The target is the beta subunit of prefoldin, a chaperone that hands unfolded proteins to chaperonins. The site is a helical stretch in the C-terminal half of the chain, and the binder is a 94-residue minibinder.

Target sequence: MNTEQQIQTLMLQKQNVQMQLAEVENALNELKSTKDDVYEIVGTIMVKKSKDELMSKLKDKQEILNLRLSRIEKQLDKLNKELEK

Starting binder: SDLTVTYDPSSNTITVIQSPDVDPDEVLAEIMRVMRENGLDTNAFRRAIEDGSLEGVIEFRLSPDAKRPVEFELRMTLSDGSELIIRVRILPRN

Here is the predicted structure of the unmutated complex.
């Protein structure tokens, strides 16, 4: 795979990570604005989950996604510098 | 769901048991949560994600051999000099 193809692949991965970050941010905003308990479906059973537990889980996922984005941006910077040589 | 993450302080080991379909980002997030709950410094773990040292956990794909789980270990040095072991077992789809 040549450098330009590698850059294109990483740009698609970046777009996917950014989409997932937007989804997590939307979910966090939804949880902030709700007073009701939330439920998780496990098979055919609904399990009650605390708002705080779900927010903490989403914030952890958000941090992971931001770290992955940082990695992808470093890889893109390196590959773009290789093209300039 | 099909993700279990536990910490054993006697061996300083985190054990991950997961199905192959679990979102890799969820696995990493759960490891970090378990580390926090047990008072482990997560800085080394966050740096490992950012520098690509955990790429196998993030992008791992199950071997076509559906009859055997895939197992591996990762090791990292925490800020206090202790060594954390992360053992991962990915169950076959069948």
């Amino acid at each position: 795979m040549n450098t330009e193809q590698q850059i294109q692949t990483l740009m698609l991965q970046k777009q996917n990570v950014q989409m997932q970050l937007a989804e997590v941010e939307n979910a966090l905003n939804e949880l902030k604005s709700t007073k009701d308990d939330v439920y998780e479906i496990v098979g055919t059973i609904m399990v009650k989950k605390s708002k705080d537990e779900l927010m903490s889980k989403l914030k952890d996922k958000q941090e992971i996604l931001n770290l992955r984005l940082s990695r992808i941006e470093k890889q893109l910077d390196k590959l773009n510098k290789e093209l300039e040589k | 769901s099909d993700l279990t993450v536990t910490y054993d302080p006697s061996s300083n080991t985190i054990t991950v048991i997961q199905s192959p379909d679990v979102d890799p980002d969820e696995v990493l997030a759960e490891i970090m949560r378990v580390m926090r709950e047990n008072g482990l410094d997560t800085n080394a773990f966050r740096r490992a994600i950012e520098d690509g040292s955990l790429e196998g956990v993030i992008e791992f794909r199950l071997s076509p051999d559906a009859k055997r789980p895939v197992e591996f270990e990762l090791r990292m040095t925490l800020s206090d000099g202790s060594e954390l072991i992360i053992r991962v077992r990915i169950l076959p789809r069948n």

Along the site, target Ile64, Leu65 and Leu67 lie among acidic Asp60 and Glu63 and basic Lys57, Lys61, Arg68, Arg71 and Lys74. The starting binder faces them mainly with helices 1 and 2. Every structure and binding effect here is computed, however believable, and none is measured.

All changes are to the binder. Each candidate is built on and compared with the current lead, initially the starting design.

## Candidate 1

Asp23→Glu/Asp51→Glu leaves computed binding about level, so the starting design stays the lead. Loop residue 23 keeps its salt bridge to target Lys61, and residue 51 in helix 2 still only grazes target Arg71. Both acids grow longer without changing roles.

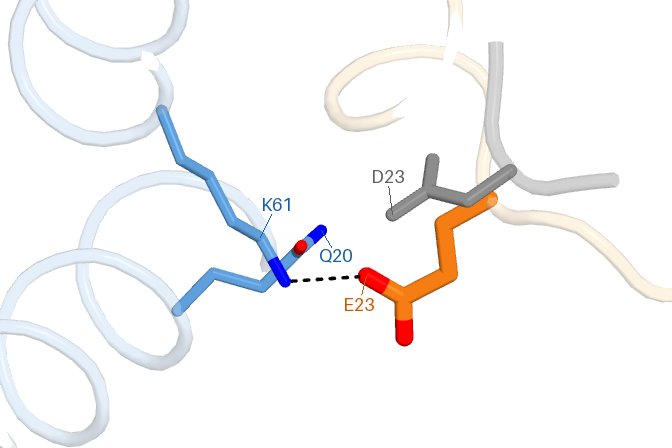
Asp23→Glu beside target Gln20 and Lys61, with the old side chain gray, the new one orange and target residues blue. Dashes in these pictures mark polar contacts in a single prediction; a bond that most other predictions lack is treated as absent in the text.

## Candidate 2

Asp25→Ile/Arg46→Lys is predicted to bind far better and becomes the current lead. In helix 1, Asp25 lay against target Ile64 and Arg68, forming a salt bridge with the latter; Ile25 instead nestles against target Lys61, Ile64 and Leu65. Lys46 in helix 2 keeps the arginine's contact with target Leu67 and salt bridge to Glu63. Binder Glu59 now pairs with target Arg68, while Asp23 lets go of target Lys61. Covering nonpolar surface with isoleucine is a plausible benefit, though neither change is tested alone.

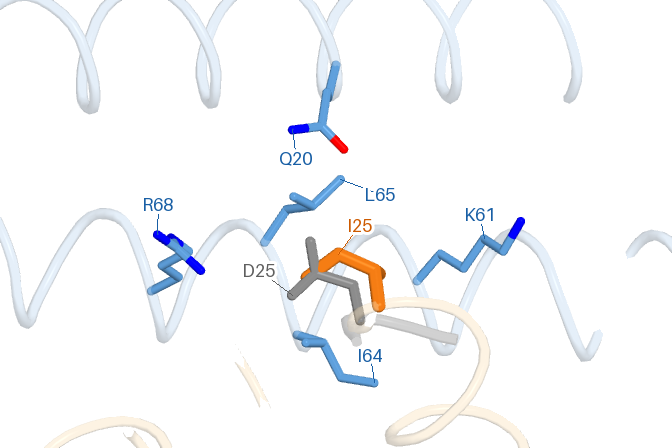
Asp25→Ile with target Gln20, Lys61, Ile64, Leu65 and Arg68.

## Candidate 3

With Ala29→Val/Met32→Leu/Ser53→Asp/Gly56→Glu, computed binding goes up, and all four changes carry forward. In helix 1, Val29 rests against target Asp60, Lys61 and Ile64, which alanine only skimmed. Leu32 keeps methionine's contact with target Ile64 and adds Asp60. Residues 53 and 56 in helix 3 make no lasting contact before or after, and binder Asp51 gains a backbone hydrogen bond to target Arg71. Snugger packing may explain the gain.

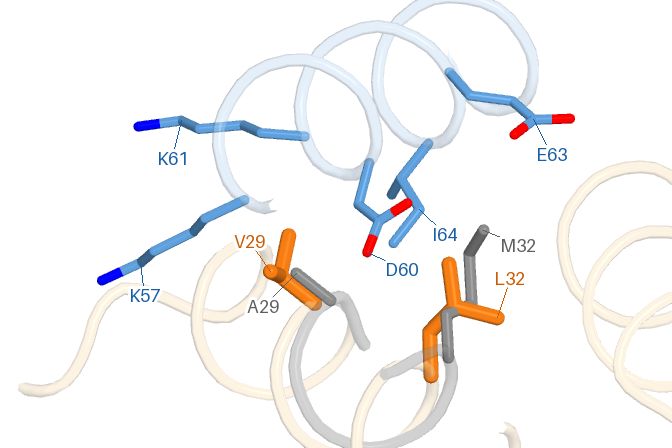
Ala29→Val and Met32→Leu with target Lys57, Asp60, Lys61, Glu63 and Ile64.

## Candidate 4

Met35→Leu/Lys46→Arg/Ile49→Val/Asp51→Glu is predicted to bind worse and is dropped. In helix 2, the shorter Val49 still meets target Leu67 but no longer Ile64, and Glu51 loses the backbone hydrogen bond to target Arg71. Arg46 keeps the lysine's partners, and residue 35 in helix 1 stays clear of the target. Binder Ile58 also leaves target Arg68, so a thinner interface may be the cost.

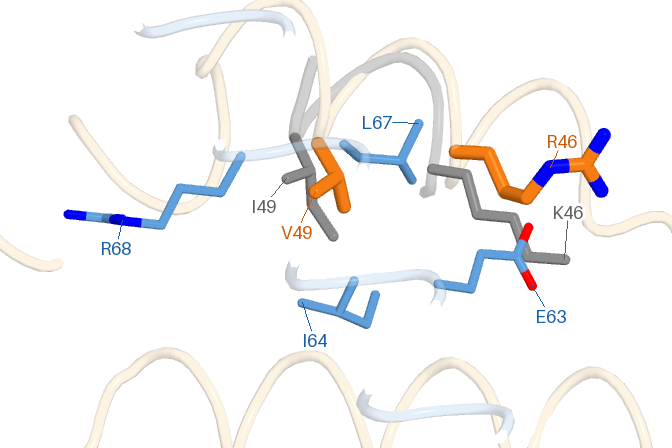
Lys46→Arg and Ile49→Val with target Glu63, Ile64, Leu67 and Arg68.

## Candidate 5

For Leu28→Phe/Arg36→Tyr/Lys46→Asn/Ile58→Val, computed binding falls sharply, and the lead is unchanged. No reliable pose emerges, so only the old contacts offer clues. Binder Arg36 and Lys46 paired with target Asp60 and Glu63, salt bridges that neutral replacements cannot make. Leu28 in helix 1 touched target Ile64, and Ile58 in helix 3 touched target Arg68; resizing them might also disturb the fit.

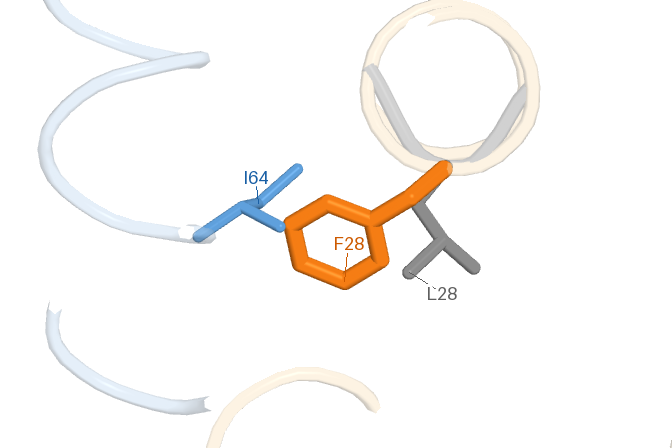
Leu28→Phe near target Ile64, with the variant laid onto the earlier design's pose.

## Candidate 6

Asp51→Asn/Gly52→Thr/Glu59→Lys is predicted to bind far worse and is set aside. Asn51 loses the backbone hydrogen bond to target Arg71, though Thr52 in the adjoining loop makes one where glycine hardly touched. Binder Asp53 also gains a salt bridge to that arginine. In helix 3, Lys59 gives up the salt bridge to target Arg68. Removing acids and adding a base near this positive patch may outweigh the new contacts.

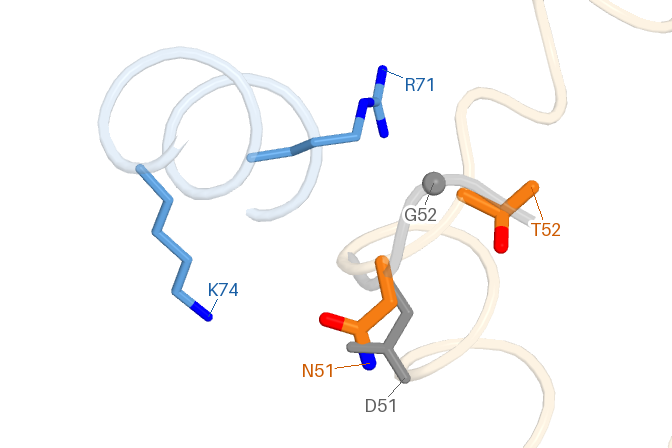
Asp51→Asn and Gly52→Thr with target Arg71 and Lys74.

## Candidate 7

Ile25→Asp/Glu50→Asp/Glu55→Pro sends computed binding far down and is not kept. The complex has no dependable pose. Binder Ile25 had covered target Lys61, Ile64 and Leu65, a job poorly suited to aspartate. Glu50 in helix 2 had reached target Leu67, Ser70 and Lys74, perhaps too far for a shorter acid. Proline in helix 3 cannot reproduce Glu55's salt bridges to target Arg68 and Arg71. Their separate costs are unknown.

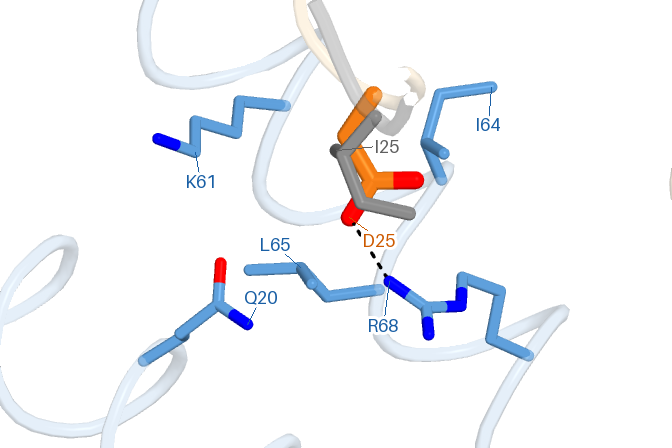
Ile25→Asp with target Gln20, Lys61, Ile64, Leu65 and Arg68.

## Candidate 8

Glu26→Gln/Arg36→Lys/Glu50→Gln is predicted to bind worse, so the current lead stands. In helix 1, Gln26 loses the salt bridges to target Lys57 and Lys61, while Lys36 preserves the one to target Asp60. Gln50 retains target Leu67 but loses the hydrogen bond to Ser70 and salt bridge to Lys74. The amides resemble the acids in shape, which suggests that lost charge matters for at least one.

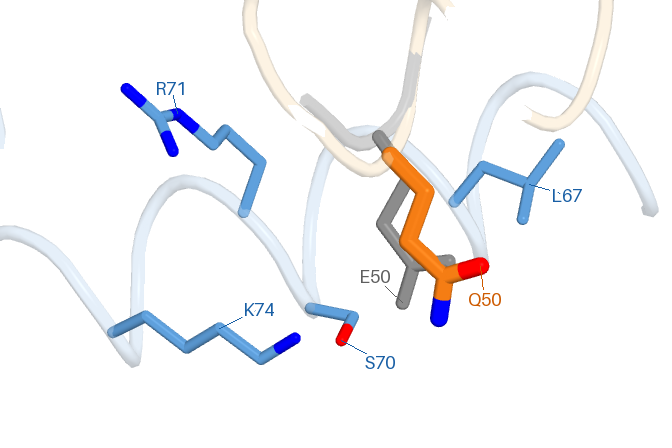
Glu50→Gln with target Leu67, Ser70, Arg71 and Lys74.

## Candidate 9

Computed binding for Ile25→Glu/Leu32→Ile/Ile58→Val/Glu59→Asp goes down steeply, and the candidate is dropped. Glu25 keeps target Leu65 and forms a salt bridge with Arg68, but uncovers Lys61 and Ile64. Ile32 holds target Ile64 without Asp60. In helix 3, the shorter Val58 and Asp59 both lose target Arg68, and binder Glu26 also loses its lysine partners. The new ion pair apparently cannot offset these losses.

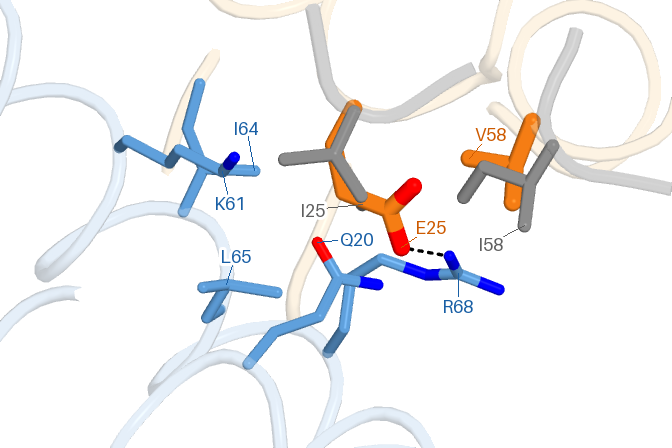
Ile25→Glu and Ile58→Val with target Gln20, Lys61, Ile64, Leu65 and Arg68.

## Candidate 10

Leu32→Lys/Arg36→Lys/Glu55→Pro/Ile58→Val is predicted to bind about as well as the current lead, which stays. Lys32 keeps leucine's contacts with target Asp60 and Ile64 and adds salt bridges to Asp60 and Glu63; lysine offers both a hydrocarbon stem and a charged tip. Lys36 still pairs with target Asp60. Pro55 exchanges its arginine salt bridges for simple contact with target Arg71, and Val58 loses target Arg68. New salt bridges from binder Asp51 and Glu56 to target Lys74 and Arg71, respectively, may help balance this.

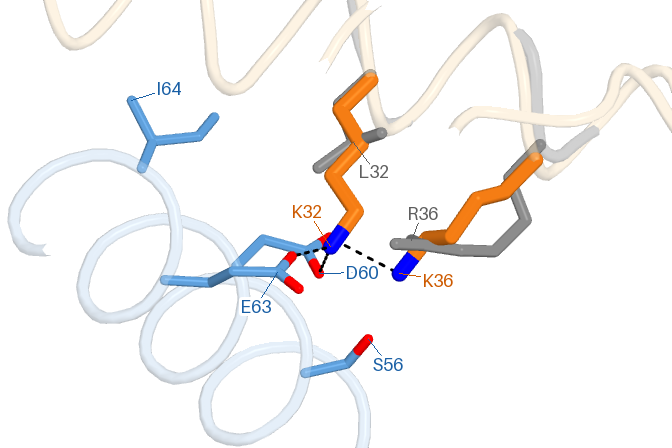
Leu32→Lys and Arg36→Lys with target Ser56, Asp60, Glu63 and Ile64.

## Candidate 11

With Asp23→Asn/Leu28→Phe/Leu32→Ile/Gly52→Leu, computed binding goes far down, and nothing carries forward. Loop residues 23 and 52 still only brush target Gln20 and Arg71, respectively. Phe28 touches target Ile64 as leucine did, while Ile32 again loses target Asp60. Elsewhere, binder Glu26 and Glu59 lose salt bridges to target Lys57 and Arg68. The altered shapes might shift the binder, but the local contacts do little to explain so large a drop.

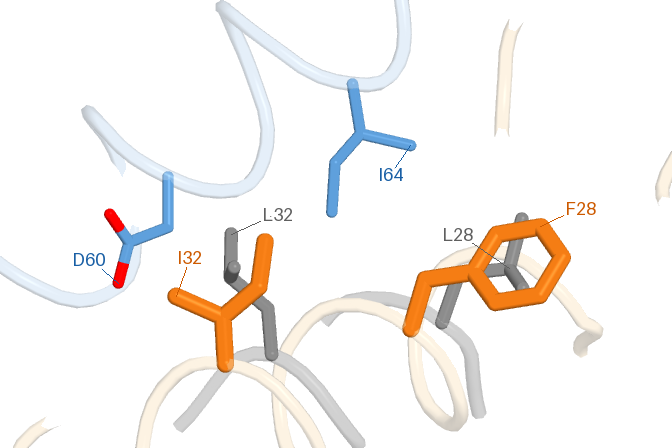
Leu32→Ile and Leu28→Phe with target Asp60 and Ile64.

## Candidate 12

Asp23→Ala/Leu28→Glu/Leu32→Ala/Glu59→Arg is predicted to bind far worse and is discarded. Its placement on the target is uncertain. Asp23 had little contact to lose, but both leucines lay against target Ile64, and one becomes charged while the other shrinks. Arg59 replaces a partner of target Arg68 with a like charge. Lost packing and repulsion could both contribute.

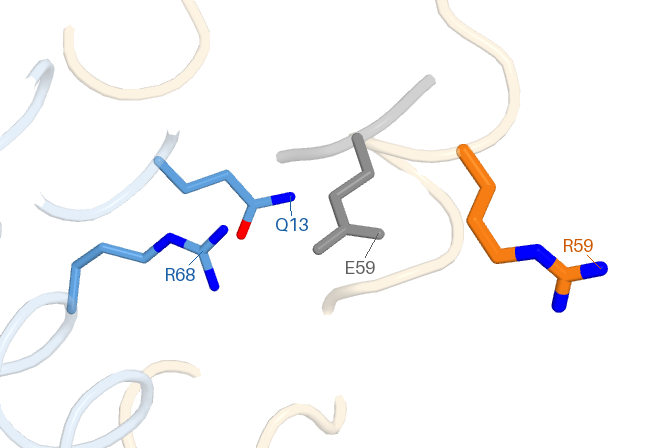
Glu59→Arg with target Gln13 and Arg68, the variant laid onto the earlier design's pose.

## Candidate 13

Glu50→Met/Val88→Ile leaves computed binding essentially unchanged, and the current lead remains. Met50 touches target Ser70 but gives up the hydrogen bond to it, the contact with Leu67 and the salt bridge to Lys74. Residue 88 in strand 4 stays off the interface. Glu50's polar contacts therefore seem dispensable here, although the contacts do not explain why.

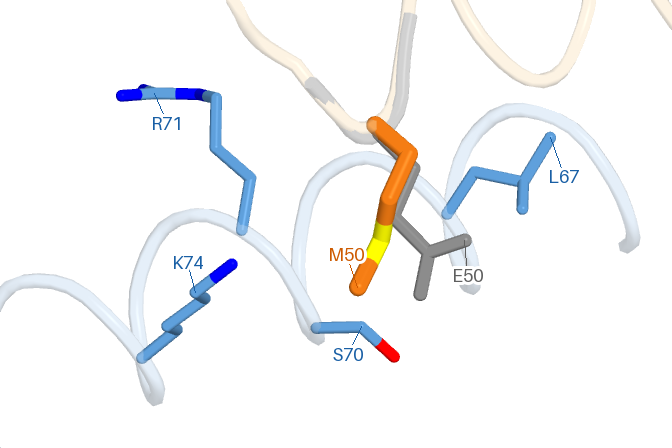
Glu50→Met with target Leu67, Ser70, Arg71 and Lys74.

## Candidate 14

Val34→Thr/Arg36→Lys/Ile49→Glu is predicted to bind better and becomes the current lead. Glu49 trades packing against target Ile64 and Leu67 for salt bridges to Arg68 and Arg71. Lys36 pairs with target Glu63 as well as Asp60, while residue 34 in helix 1 remains out of contact. Binder Glu30 and Arg33 pick up target Lys57 and Ser56, respectively, although binder Glu26, Val29 and Asp51 lose some contact. Better charge matching is plausible, but no single change can take the credit.

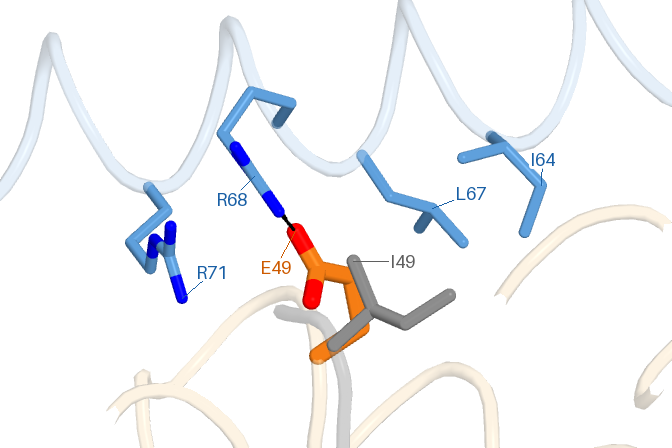
Ile49→Glu with target Ile64, Leu67, Arg68 and Arg71.

## Candidate 15

For Lys46→Arg/Glu55→Ala, computed binding goes down, so neither change is kept. Arg46 retains target Glu63 and Leu67, and residue 55, only marginally in contact in this lead, stays marginal. However, binder Lys36 loses target Glu63, and binder Glu50 loses target Ser70. The cost may come from those shifts or from having less negative charge near target Arg71.

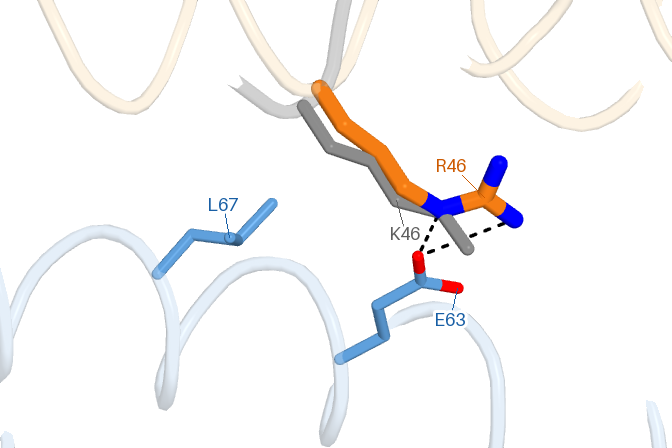
Lys46→Arg with target Glu63 and Leu67.

## Candidate 16

Ser19→Gly/Lys46→Arg/Glu49→Ile is predicted to bind about the same and does not replace the current lead. Loop residue 19 has no stable contact either way, and Arg46 again keeps the lysine's partners. Ile49 returns to target Leu67 and releases Arg68 and Arg71, which binder Glu55 now pairs with. Another acid can apparently stand in, cautioning against crediting Glu49 alone for the earlier gain.

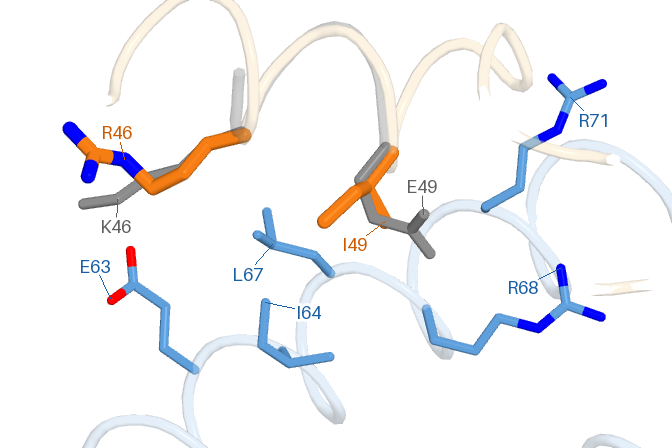
Glu49→Ile and Lys46→Arg with target Glu63, Ile64, Leu67, Arg68 and Arg71.

## Candidate 17

Ile25→Val/Leu32→Pro/Glu55→Tyr/Glu59→Tyr drives computed binding far down and is dropped. No trustworthy pose is found. Valine offers less surface than Ile25 presented to target Lys61, Ile64, Leu65 and Arg68. Proline may distort helix 1 where Leu32 met target Asp60 and Ile64. The tyrosines remove the acid near target Arg71 and the Glu59 salt bridge to target Arg68. Any of these could contribute.

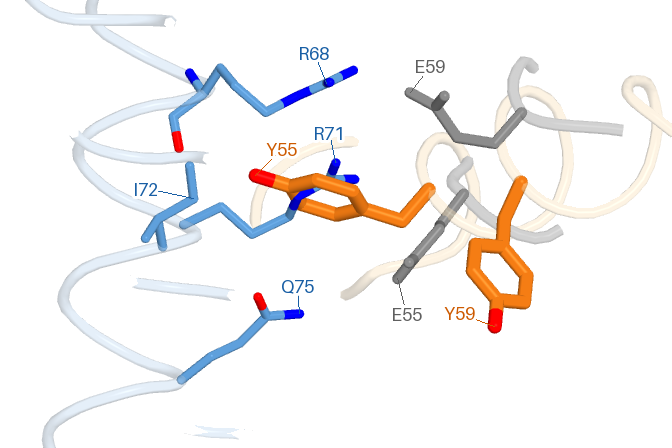
Glu59→Tyr and Glu55→Tyr with target Arg68, Arg71, Ile72 and Gln75, the variant laid onto the earlier design's pose.

## What this target wants

Candidate 14 is the best design overall, combining the changes of candidates 2, 3 and 14. It is predicted to bind far better than the starting design, with a confidently modelled interface.

Final binder: SDLTVTYDPSSNTITVIQSPDVDPIEVLVEILRTMKENGLDTNAFKRAEEDGDLEEVIEFRLSPDAKRPVEFELRMTLSDGSELIIRVRILPRN

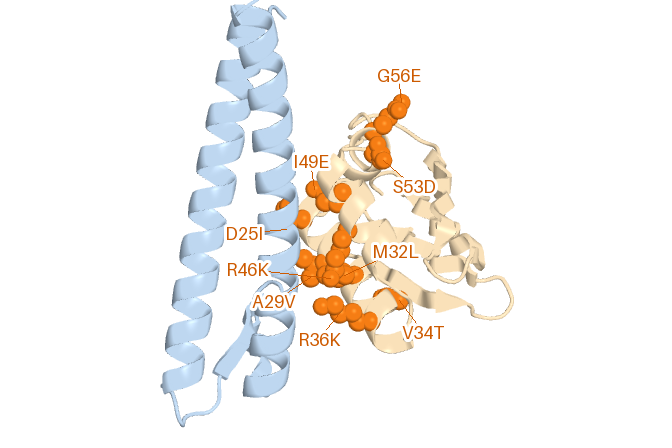
The whole final complex, with the target pale blue, the binder pale orange and side chains that differ from the start as orange spheres.

The predictions favor a nonpolar face on helix 1, with binder Ile25, Leu28, Val29 and Leu32 gathered around target Ile64. Lysine also appears tolerated at position 32, where it can reach the target's acids.

Around that face, they favor complementary charges. Binder Arg33, Lys36 and Lys46 serve target Asp60 and Glu63, with Lys46 also lying against Leu67. Binder Glu30 meets target Lys57, and binder Glu49, Glu50, Asp51 and Glu59 address target Arg68, Arg71 and Lys74. Positions 49 and 50 seem more flexible, since candidates with Ile49 or Met50 hold level.

The predictions disfavor an acid at binder position 25, phenylalanine or glutamate at 28, isoleucine, alanine or proline at 32, and removing the positive charges at 36 and 46 together. Every candidate that replaces Glu59 is predicted to bind far worse. Because changes always come in groups, these are patterns across combinations, and the effect of any single residue remains an inference.